User: The target is ribosome-binding factor A, a bacterial protein that helps the small ribosomal subunit mature. The binder is a nanobody, numbered sequentially along its chain.

Target sequence: MSRSARVGDLLIEELSDLLLREIKDPRIGFVTITEAEVSDDLRHARVYVVTHETGEERQRTLEGLQSARSYLRAALGRRLRLRYIPELTFCIDETLERGLRIHEILKSLETGEKLDGQGS

Starting nanobody: QVQLQESGGGLVQPGGSLRLSCAASGSIRMINLMGWYRQAPGKQREQVATINLGGKTIYADSVKGRFTISRDNAKNTVYLQMNSLKPEDTAVYYCNALALLGGGKGEESWGQGTQVTVSS

Predicted starting complex, target first:
Amino acid sequence: MSRSARVGDLLIEELSDLLLREIKDPRIGFVTITEAEVSDDLRHARVYVVTHETGEERQRTLEGLQSARSYLRAALGRRLRLRYIPELTFCIDETLERGLRIHEILKSLETGEKLDGQGS
Amino acid sequence: QVQLQESGGGLVQPGGSLRLSCAASGSIRMINLMGWYRQAPGKQREQVATINLGGKTIYADSVKGRFTISRDNAKNTVYLQMNSLKPEDTAVYYCNALALLGGGKGEESWGQGTQVTVSS
């Protein structure tokens, strides 16, 4: 396992705990980290997340995460024994969100009318 | 290489209860997300309940107040307590997990499914 992959694992573990215990930003709803892609020089990390939110709520969660980057990086510095804590960029894991069917799907009635309006 | 094994499905009368279990095994560093999905004949798979590492939960509207998801992190097991069951809850219930195995990325896994039938 490469050093970048090992640092990625550490970031997932510690960021998951930080988001649970320390972040109180009301914009941040349900969030789960799925991947931390760390650059070869260990200076940057793209952190992928899934939410159970769509549209505006999802965007607000992402904005909350981005605004918390400096705080999270400082907190990681207190938890990890790394020479340099990677700069963080948060992204939605679009593929996994579709695979988990986090979005509501109304396949049976997408003709302008609701199927369940007929007796469900 | 995470294996998910569901149990607890069966035939039950309307108003009855069942408790589903899903145990995860394999080389697991942590399980970031666990949940239950269901698929009834002729319908698309839908999210039922999801729980993250910190215990925060999300439920489908159709099951709120009747179903309770919980997890035992020591056993890598998720449970779904289903009360006040209705015929429309009849479906195959699938366990889903997003697990960190190492390497900076979580892996999604699905169980084989367990049948829940609610009928007189």
């Amino acid at each position: 396992m490469s050093r970048s992959a090992r640092v990625g694992d550490l970031l997932i573990e510690e960021l998951s705990d930080l988001l649970l215990r320390e972040i109180k930003d009301p914009r941040i709803g349900f969030v789960t980290i799925t991947e931390a892609e760390v650059s070869d020089d260990l200076r940057h990390a793209r952190v992928y997340v899934v939410t159970h939110e769509t549209g505006e709520e999802r965007q607000r969660t992402l904005e909350g995460l981005q605004s918390a980057r400096s705080y999270l990086r400082a907190a990681l510095g207190r938890r990890l024994r790394l020479r340099y804590i990677p700069e963080l960029t948060f992204c939605i894991d679009e593929t996994l969100e579709r695979g988990l069917r986090i979005h509501e799907i109304l396949k049976s009635l997408e003709t302008g009318e609701k199927l369940d309006g007929q007796g469900s | 290489q995470v294996q998910l094994q569901e149990s607890g499905g069966g035939l039950v009368q309307p108003g009855g209860s069942l408790r589903l279990s899903c145990a995860a095994s394999g080389s697991i560093r942590m399980i970031n997300l666990m949940g239950w999905y269901r698929q009834a004949p002729g319908k698309q798979r839908e999210q039922v309940a999801t729980i993250n590492l910190g215990g925060k939960t999300i439920y489908a509207d159709s099951v709120k107040g009747r179903f309770t998801i919980s997890r035992d992190n020591a056993k890598n097991t998720v449970y779904l307590q289903m009360n006040s069951l209705k015929p429309e809850d009849t479906a195959v219930y699938y366990c889903n997990a997003l697990a960190l195995l190492g390497g900076g990325k979580g892996e999604e896994s699905w169980g084989q499914g367990t049948q829940v039938t609610v009928s007189s």

What is the site like?

Reply: It spans a helix carrying Asp9, Ile12 and Glu13, a loop and strand from Phe30 to Ala36, and another helix carrying Leu96 and Leu100. Every structure and binding effect here is computed, not measured.

User: What do the nanobody mutations N32L and L101R do?

Reply: In CDR1, Asn32 rests on target Thr32 and hydrogen-bonds to the Ile33 backbone, while Leu101 in CDR3 has no steady partner. The variant ranks higher and becomes the working design. The pose shifts, Leu32 packs against target Thr34, and binder Asn52 gains hydrogen bonds to Thr32 and the Val31 backbone. Arg101 makes no lasting contact, so leucine's nonpolar packing is the likelier cause, though it is not isolated.

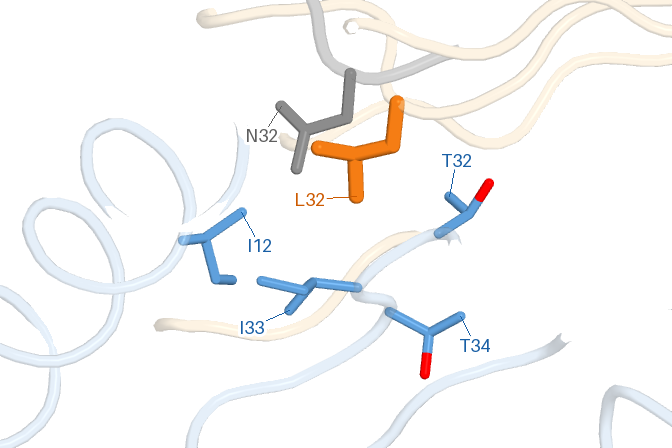
N32L beside target Thr32, Ile33 and Thr34, with the old side chain gray, the new one orange and target residues blue. Only one of the repeated predictions is pictured each time, with dashes for its possible hydrogen bonds; the text counts only contacts that most of the models share.

User: And L32D with G104P?

Reply: Leu32 lies against target Thr34, and the backbone of Gly104 in CDR3 hydrogen-bonds to Asp9 and Ala36. This pair ranks far lower, with no reliable pose. Aspartate may put charge into a packed spot, and proline restricts the backbone and removes its amide hydrogen.

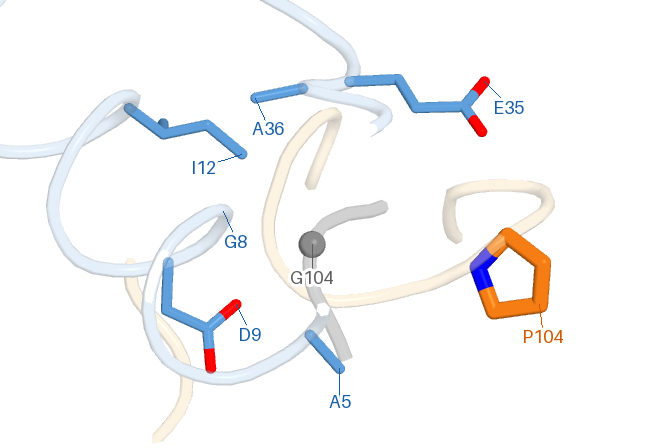
G104P laid onto the earlier pose, near target Asp9, Glu35 and Ala36.

User: What about L32N and K56N?

Reply: Leu32 contacts target Thr34, and Lys56 in CDR2 leans on Phe30. The mutations are predicted to impair binding greatly. Asn56 still meets Phe30, while Asn32 trades Thr34 for the Ile33 backbone bond, apparently a poor exchange.

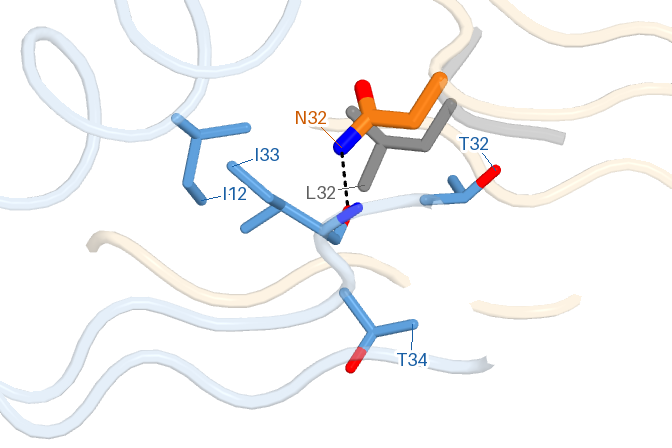
L32N beside target Ile33 and Thr34.

User: How do L33I and T57V fare?

Reply: Leu33 in CDR1 sits against target Phe30 and Thr32, and Thr57 in CDR2 grazes Phe30. The variant ranks lower. Val57 still only grazes, but Ile33 loses Phe30, and the pose moves, breaking CDR3's bonds to Asp9. Branching near the backbone may fit position 33 poorly.

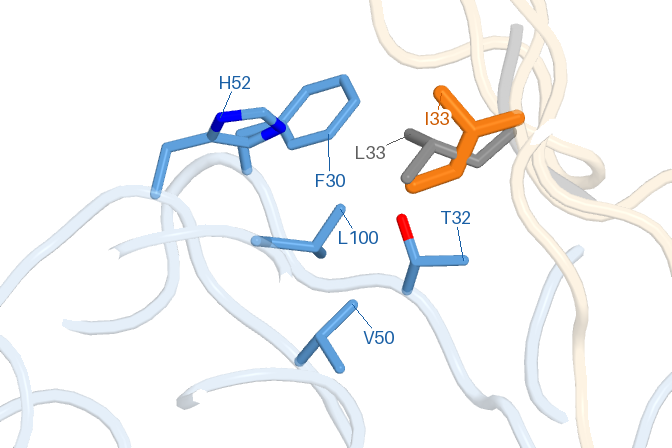
L33I near target Phe30 and Thr32.

User: Suppose we take K56L and G104S?

Reply: Lys56 touches target Phe30, and Gly104 bonds to Asp9 and Ala36. The ranking is about level, so the working design stays. In a shifted pose, Leu56 reaches Leu20 as well as Phe30, while Ser104 loses both backbone bonds. Gains and losses may cancel.

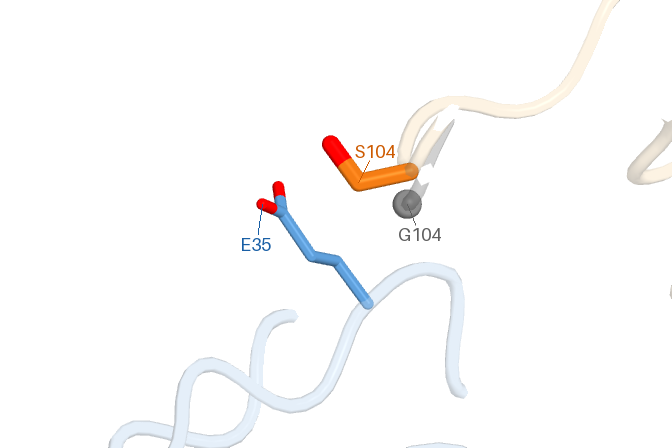
G104S near target Glu35, with the old binder laid onto the new pose.

User: What happens with K56G and L98I?

Reply: Lys56 rests on target Phe30, and Leu98 in CDR3 on Thr34 and Leu96. This variant ranks far higher and is the new working design. Ile98 keeps both partners, and Gly56 merely brushes Leu20 and Phe30. As the pose adjusts, binder Arg29 gains target Met1, and CDR3 loses its Asp9 bonds. The contacts do not explain the gain; glycine may ease the CDR2 turn, or isoleucine may fit more snugly.

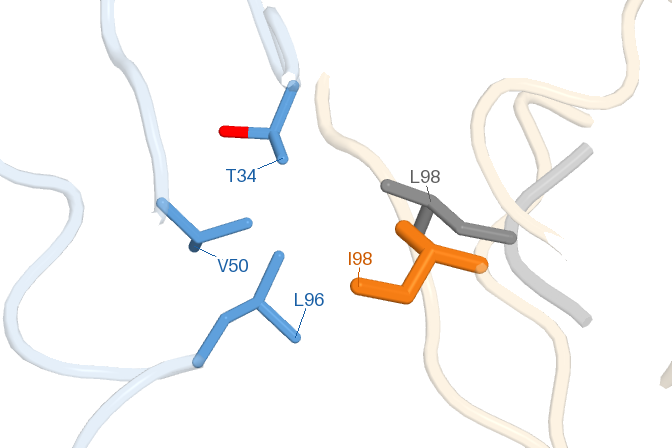
L98I beside target Thr34, Val50 and Leu96.

User: And R29K with L33F?

Reply: Arg29 in CDR1 touches target Met1 and forms a salt bridge with Asp9, while Leu33 contacts Phe30 and Thr32. Predicted binding is greatly impaired. Lys29 keeps the bridge but loses Met1, and Phe33 swaps Phe30 for His52. The ring may be too bulky here.

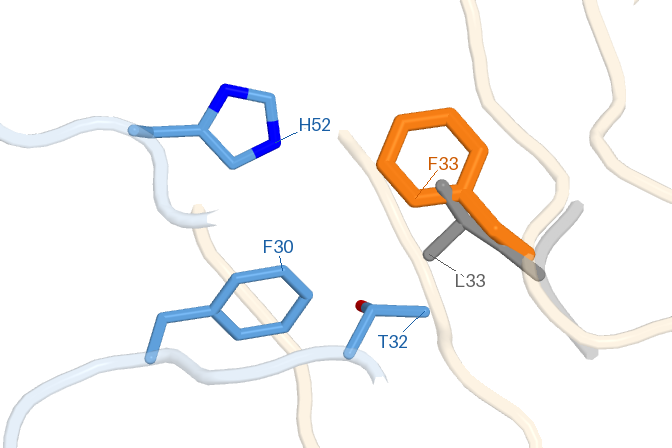
L33F among target Phe30, Thr32 and His52.

User: What does L32N do alongside G56I?

Reply: Leu32 packs against target Thr34, and Gly56 skims Leu20 and Phe30. The pair ranks far lower. Ile56 meets Phe30, and Asn32 again exchanges Thr34 for the Ile33 backbone. The shifted pose restores CDR3's Asp9 bonds, suggesting that these count for less than what is given up.

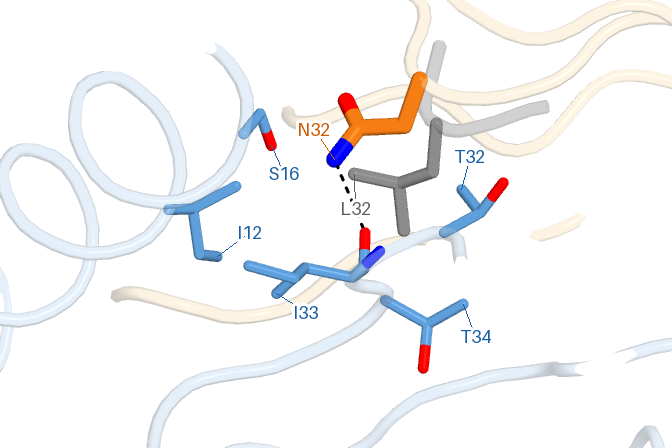
L32N near target Ile12, Ile33 and Thr34.

User: How about N52E with G56I?

Reply: Asn52 in CDR2 nestles against target Phe30 and Thr32 and bonds to the Val31 backbone, while Gly56 lies near Leu20 and Phe30. The variant ranks much lower and yields no dependable pose. Glutamate is longer, charged and unable to donate a side-chain hydrogen bond, and isoleucine may strain the turn.

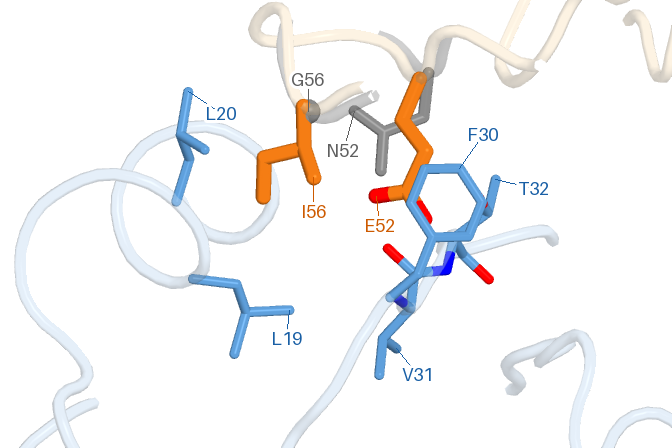
N52E and G56I laid onto the earlier pose, near target Leu20, Phe30, Val31 and Thr32.

User: What of L100R and G106E, both in CDR3?

Reply: Binder Leu100 lightly touches target Asp9, Ile12 and Thr34, and Gly106 pairs backbone to backbone with Thr34. Together they are predicted to impair binding severely, and the pose becomes uncertain. Two large charged side chains may crowd the loop off the target's strand.

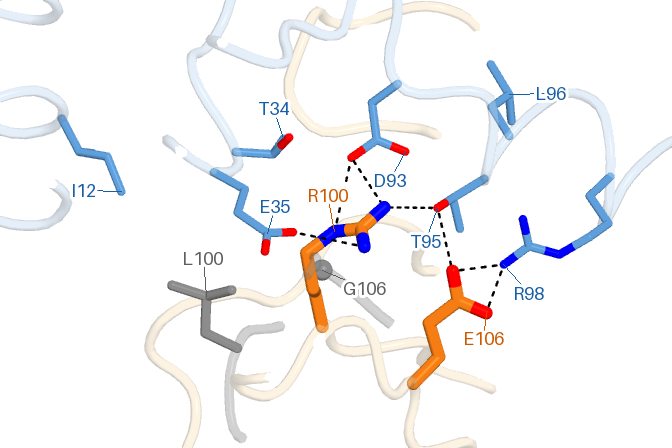
L100R and G106E near target Ile12, Thr34 and Leu96.

User: And N96W plus K105N?

Reply: In CDR3, Asn96 just reaches target Leu100, and Lys105 lies along Glu35. This ranks far lower. Neither new residue holds a steady contact, and binder Ile98 loses Thr34. Lysine's length and charge probably suit the acidic Glu35, though tryptophan's bulk could also disturb the loop.

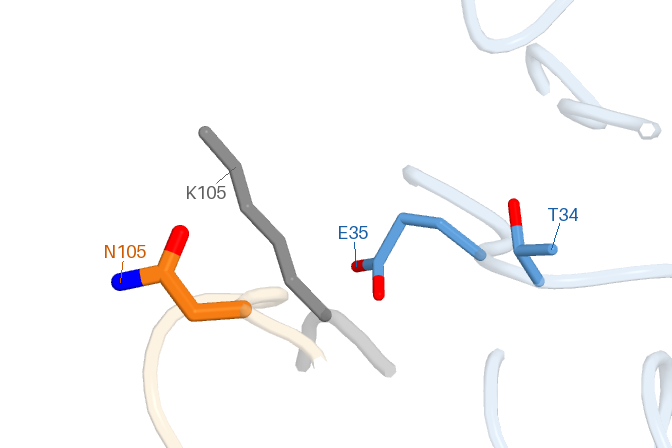
K105N near target Thr34 and Glu35.

User: Where do G56Y and I58A land?

Reply: Gly56 brushes target Leu20 and Phe30, and Ile58 in CDR2 packs against Phe30. They rank lower. Tyr56 contacts Gly29 and Phe30, Ala58 contacts Phe30 and His52, and the shifted pose moves binder Arg29's salt bridge from Asp9 to Glu13. The added contacts may not repay the loss of glycine's flexibility or isoleucine's bulk.

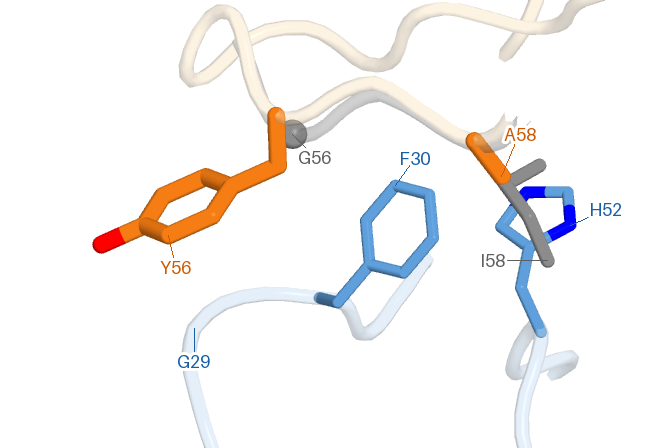
G56Y and I58A near target Gly29, Phe30 and His52, with the old binder laid onto the new pose.

User: What follows from N52L and I98V?

Reply: Asn52 bonds to the target's Val31 backbone between Phe30 and Thr32, and Ile98 touches Thr34 and Leu96. The variant ranks far lower, without a trustworthy pose. Leucine cannot make that side-chain bond, and valine offers less nonpolar surface; either could matter.

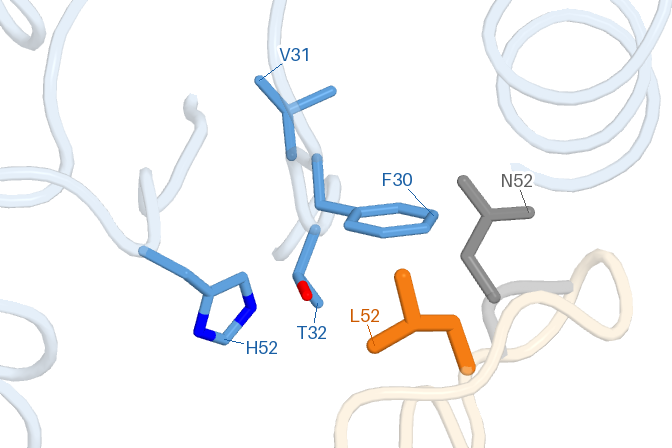
N52L near target Phe30, Val31 and Thr32.

User: And M30K with G54L?

Reply: Met30 in CDR1 spreads across target Asp9, Ile12 and Glu13, while Gly54 in CDR2 skims Ser16, Asp17 and Leu20. The pair is predicted to impair binding. Lys30 retains only Glu13, and Leu54 reaches Leu19 and Leu20 in a shifted pose. Despite the nearby acids, lysine may cover this helix less well than methionine.

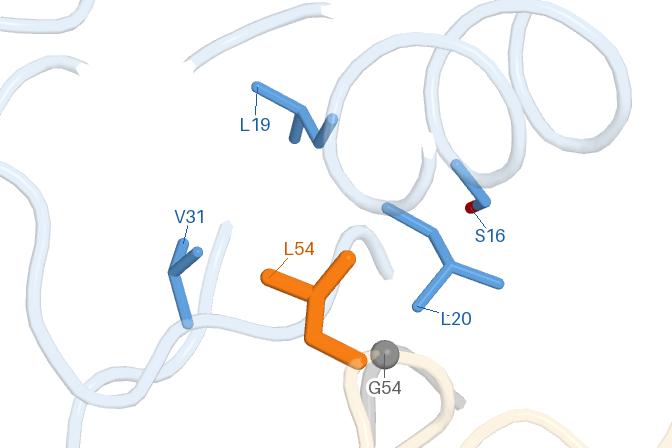
G54L near target Ser16, Leu19 and Leu20, with the old binder laid onto the new pose.

User: How do L32T and L53P compare?

Reply: Leu32 meets target Thr34, and Leu53 in CDR2 rests on Ile12 and Ser16. The variant ranks far below the working design, and no clear pose emerges. Both replacements have less reach, probably weakening the packing, and proline may distort CDR2.

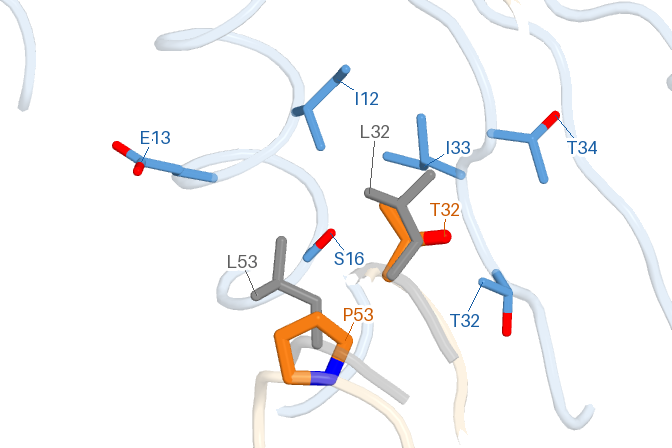
L32T and L53P laid onto the earlier pose, near target Ile12, Ser16 and Thr34.

User: What about M30L and I58P?

Reply: Met30 covers target Asp9, Ile12 and Glu13, and Ile58 touches Phe30. A large impairment of binding is predicted. Leu30 only grazes Glu13, suggesting that methionine's flexible, unbranched chain matters. Pro58 still contacts Phe30 but may upset its own strand.

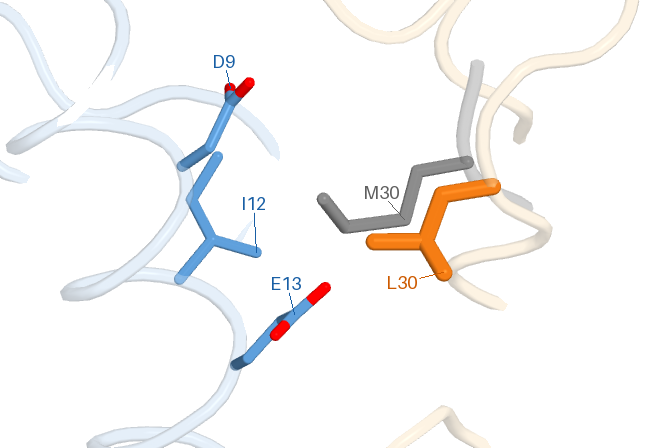
M30L beside target Asp9, Ile12 and Glu13.

User: And L33P with I98L?

Reply: Leu33 lies on target Phe30 and Thr32, and Ile98 on Thr34 and Leu96. These rank far lower, with no credible pose. Earlier designs dock with Leu98, so proline distorting the backbone is the likelier reason for the lost pose.

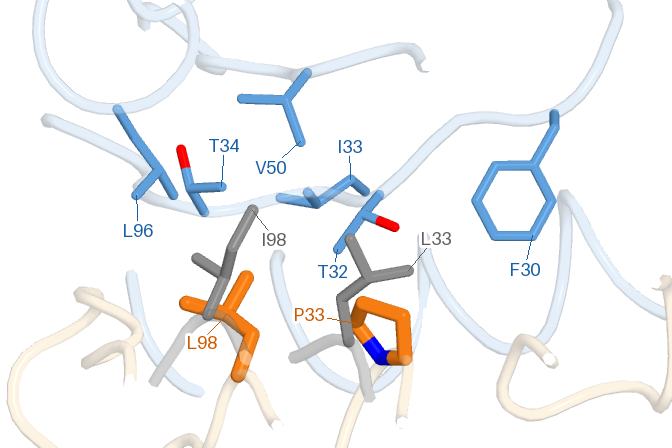
L33P and I98L near target Phe30, Thr32, Thr34 and Leu96.

User: Which design ranks highest overall?

Reply: The one carrying N32L, K56G, L98I and L101R. It ranks far higher than the start, and its interface is predicted with confidence.

Final nanobody: QVQLQESGGGLVQPGGSLRLSCAASGSIRMILLMGWYRQAPGKQREQVATINLGGGTIYADSVKGRFTISRDNAKNTVYLQMNSLKPEDTAVYYCNAIALRGGGKGEESWGQGTQVTVSS

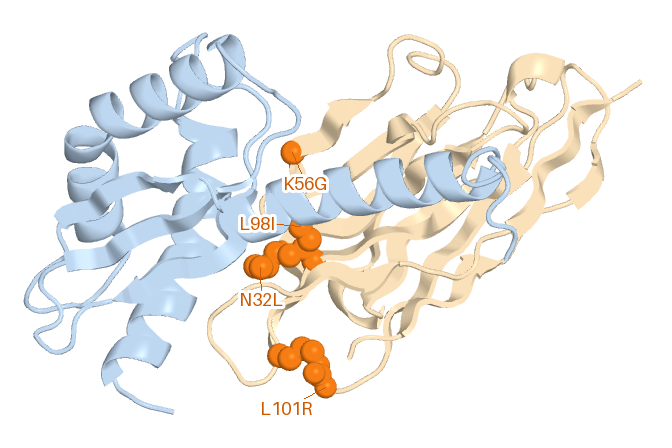
The whole final complex, target pale blue and binder pale orange, with side chains that differ from the start as orange spheres.

User: So what does this target want from a binder?

Reply: The predictions favor nonpolar packing along the target's Phe30 to Thr34 stretch: binder Leu32 on Thr34, Leu33 and Ile58 on Phe30, and Ile98 against Thr34 and Leu96. They also favor backbone hydrogen bonds, from Asn52 to target Val31 and from Gly106 to Thr34, and a flexible glycine at binder position 56. Binder Met30 and Leu53 cover the helix around Ile12, while positively charged Arg29 and Lys105 meet the acidic Asp9 and Glu35.

They disfavor polar residues at binder position 32, reshaping Leu33, replacing Asn52, and putting proline or new charges into closely packed positions. Since mutations come in pairs, each single-position preference remains an inference.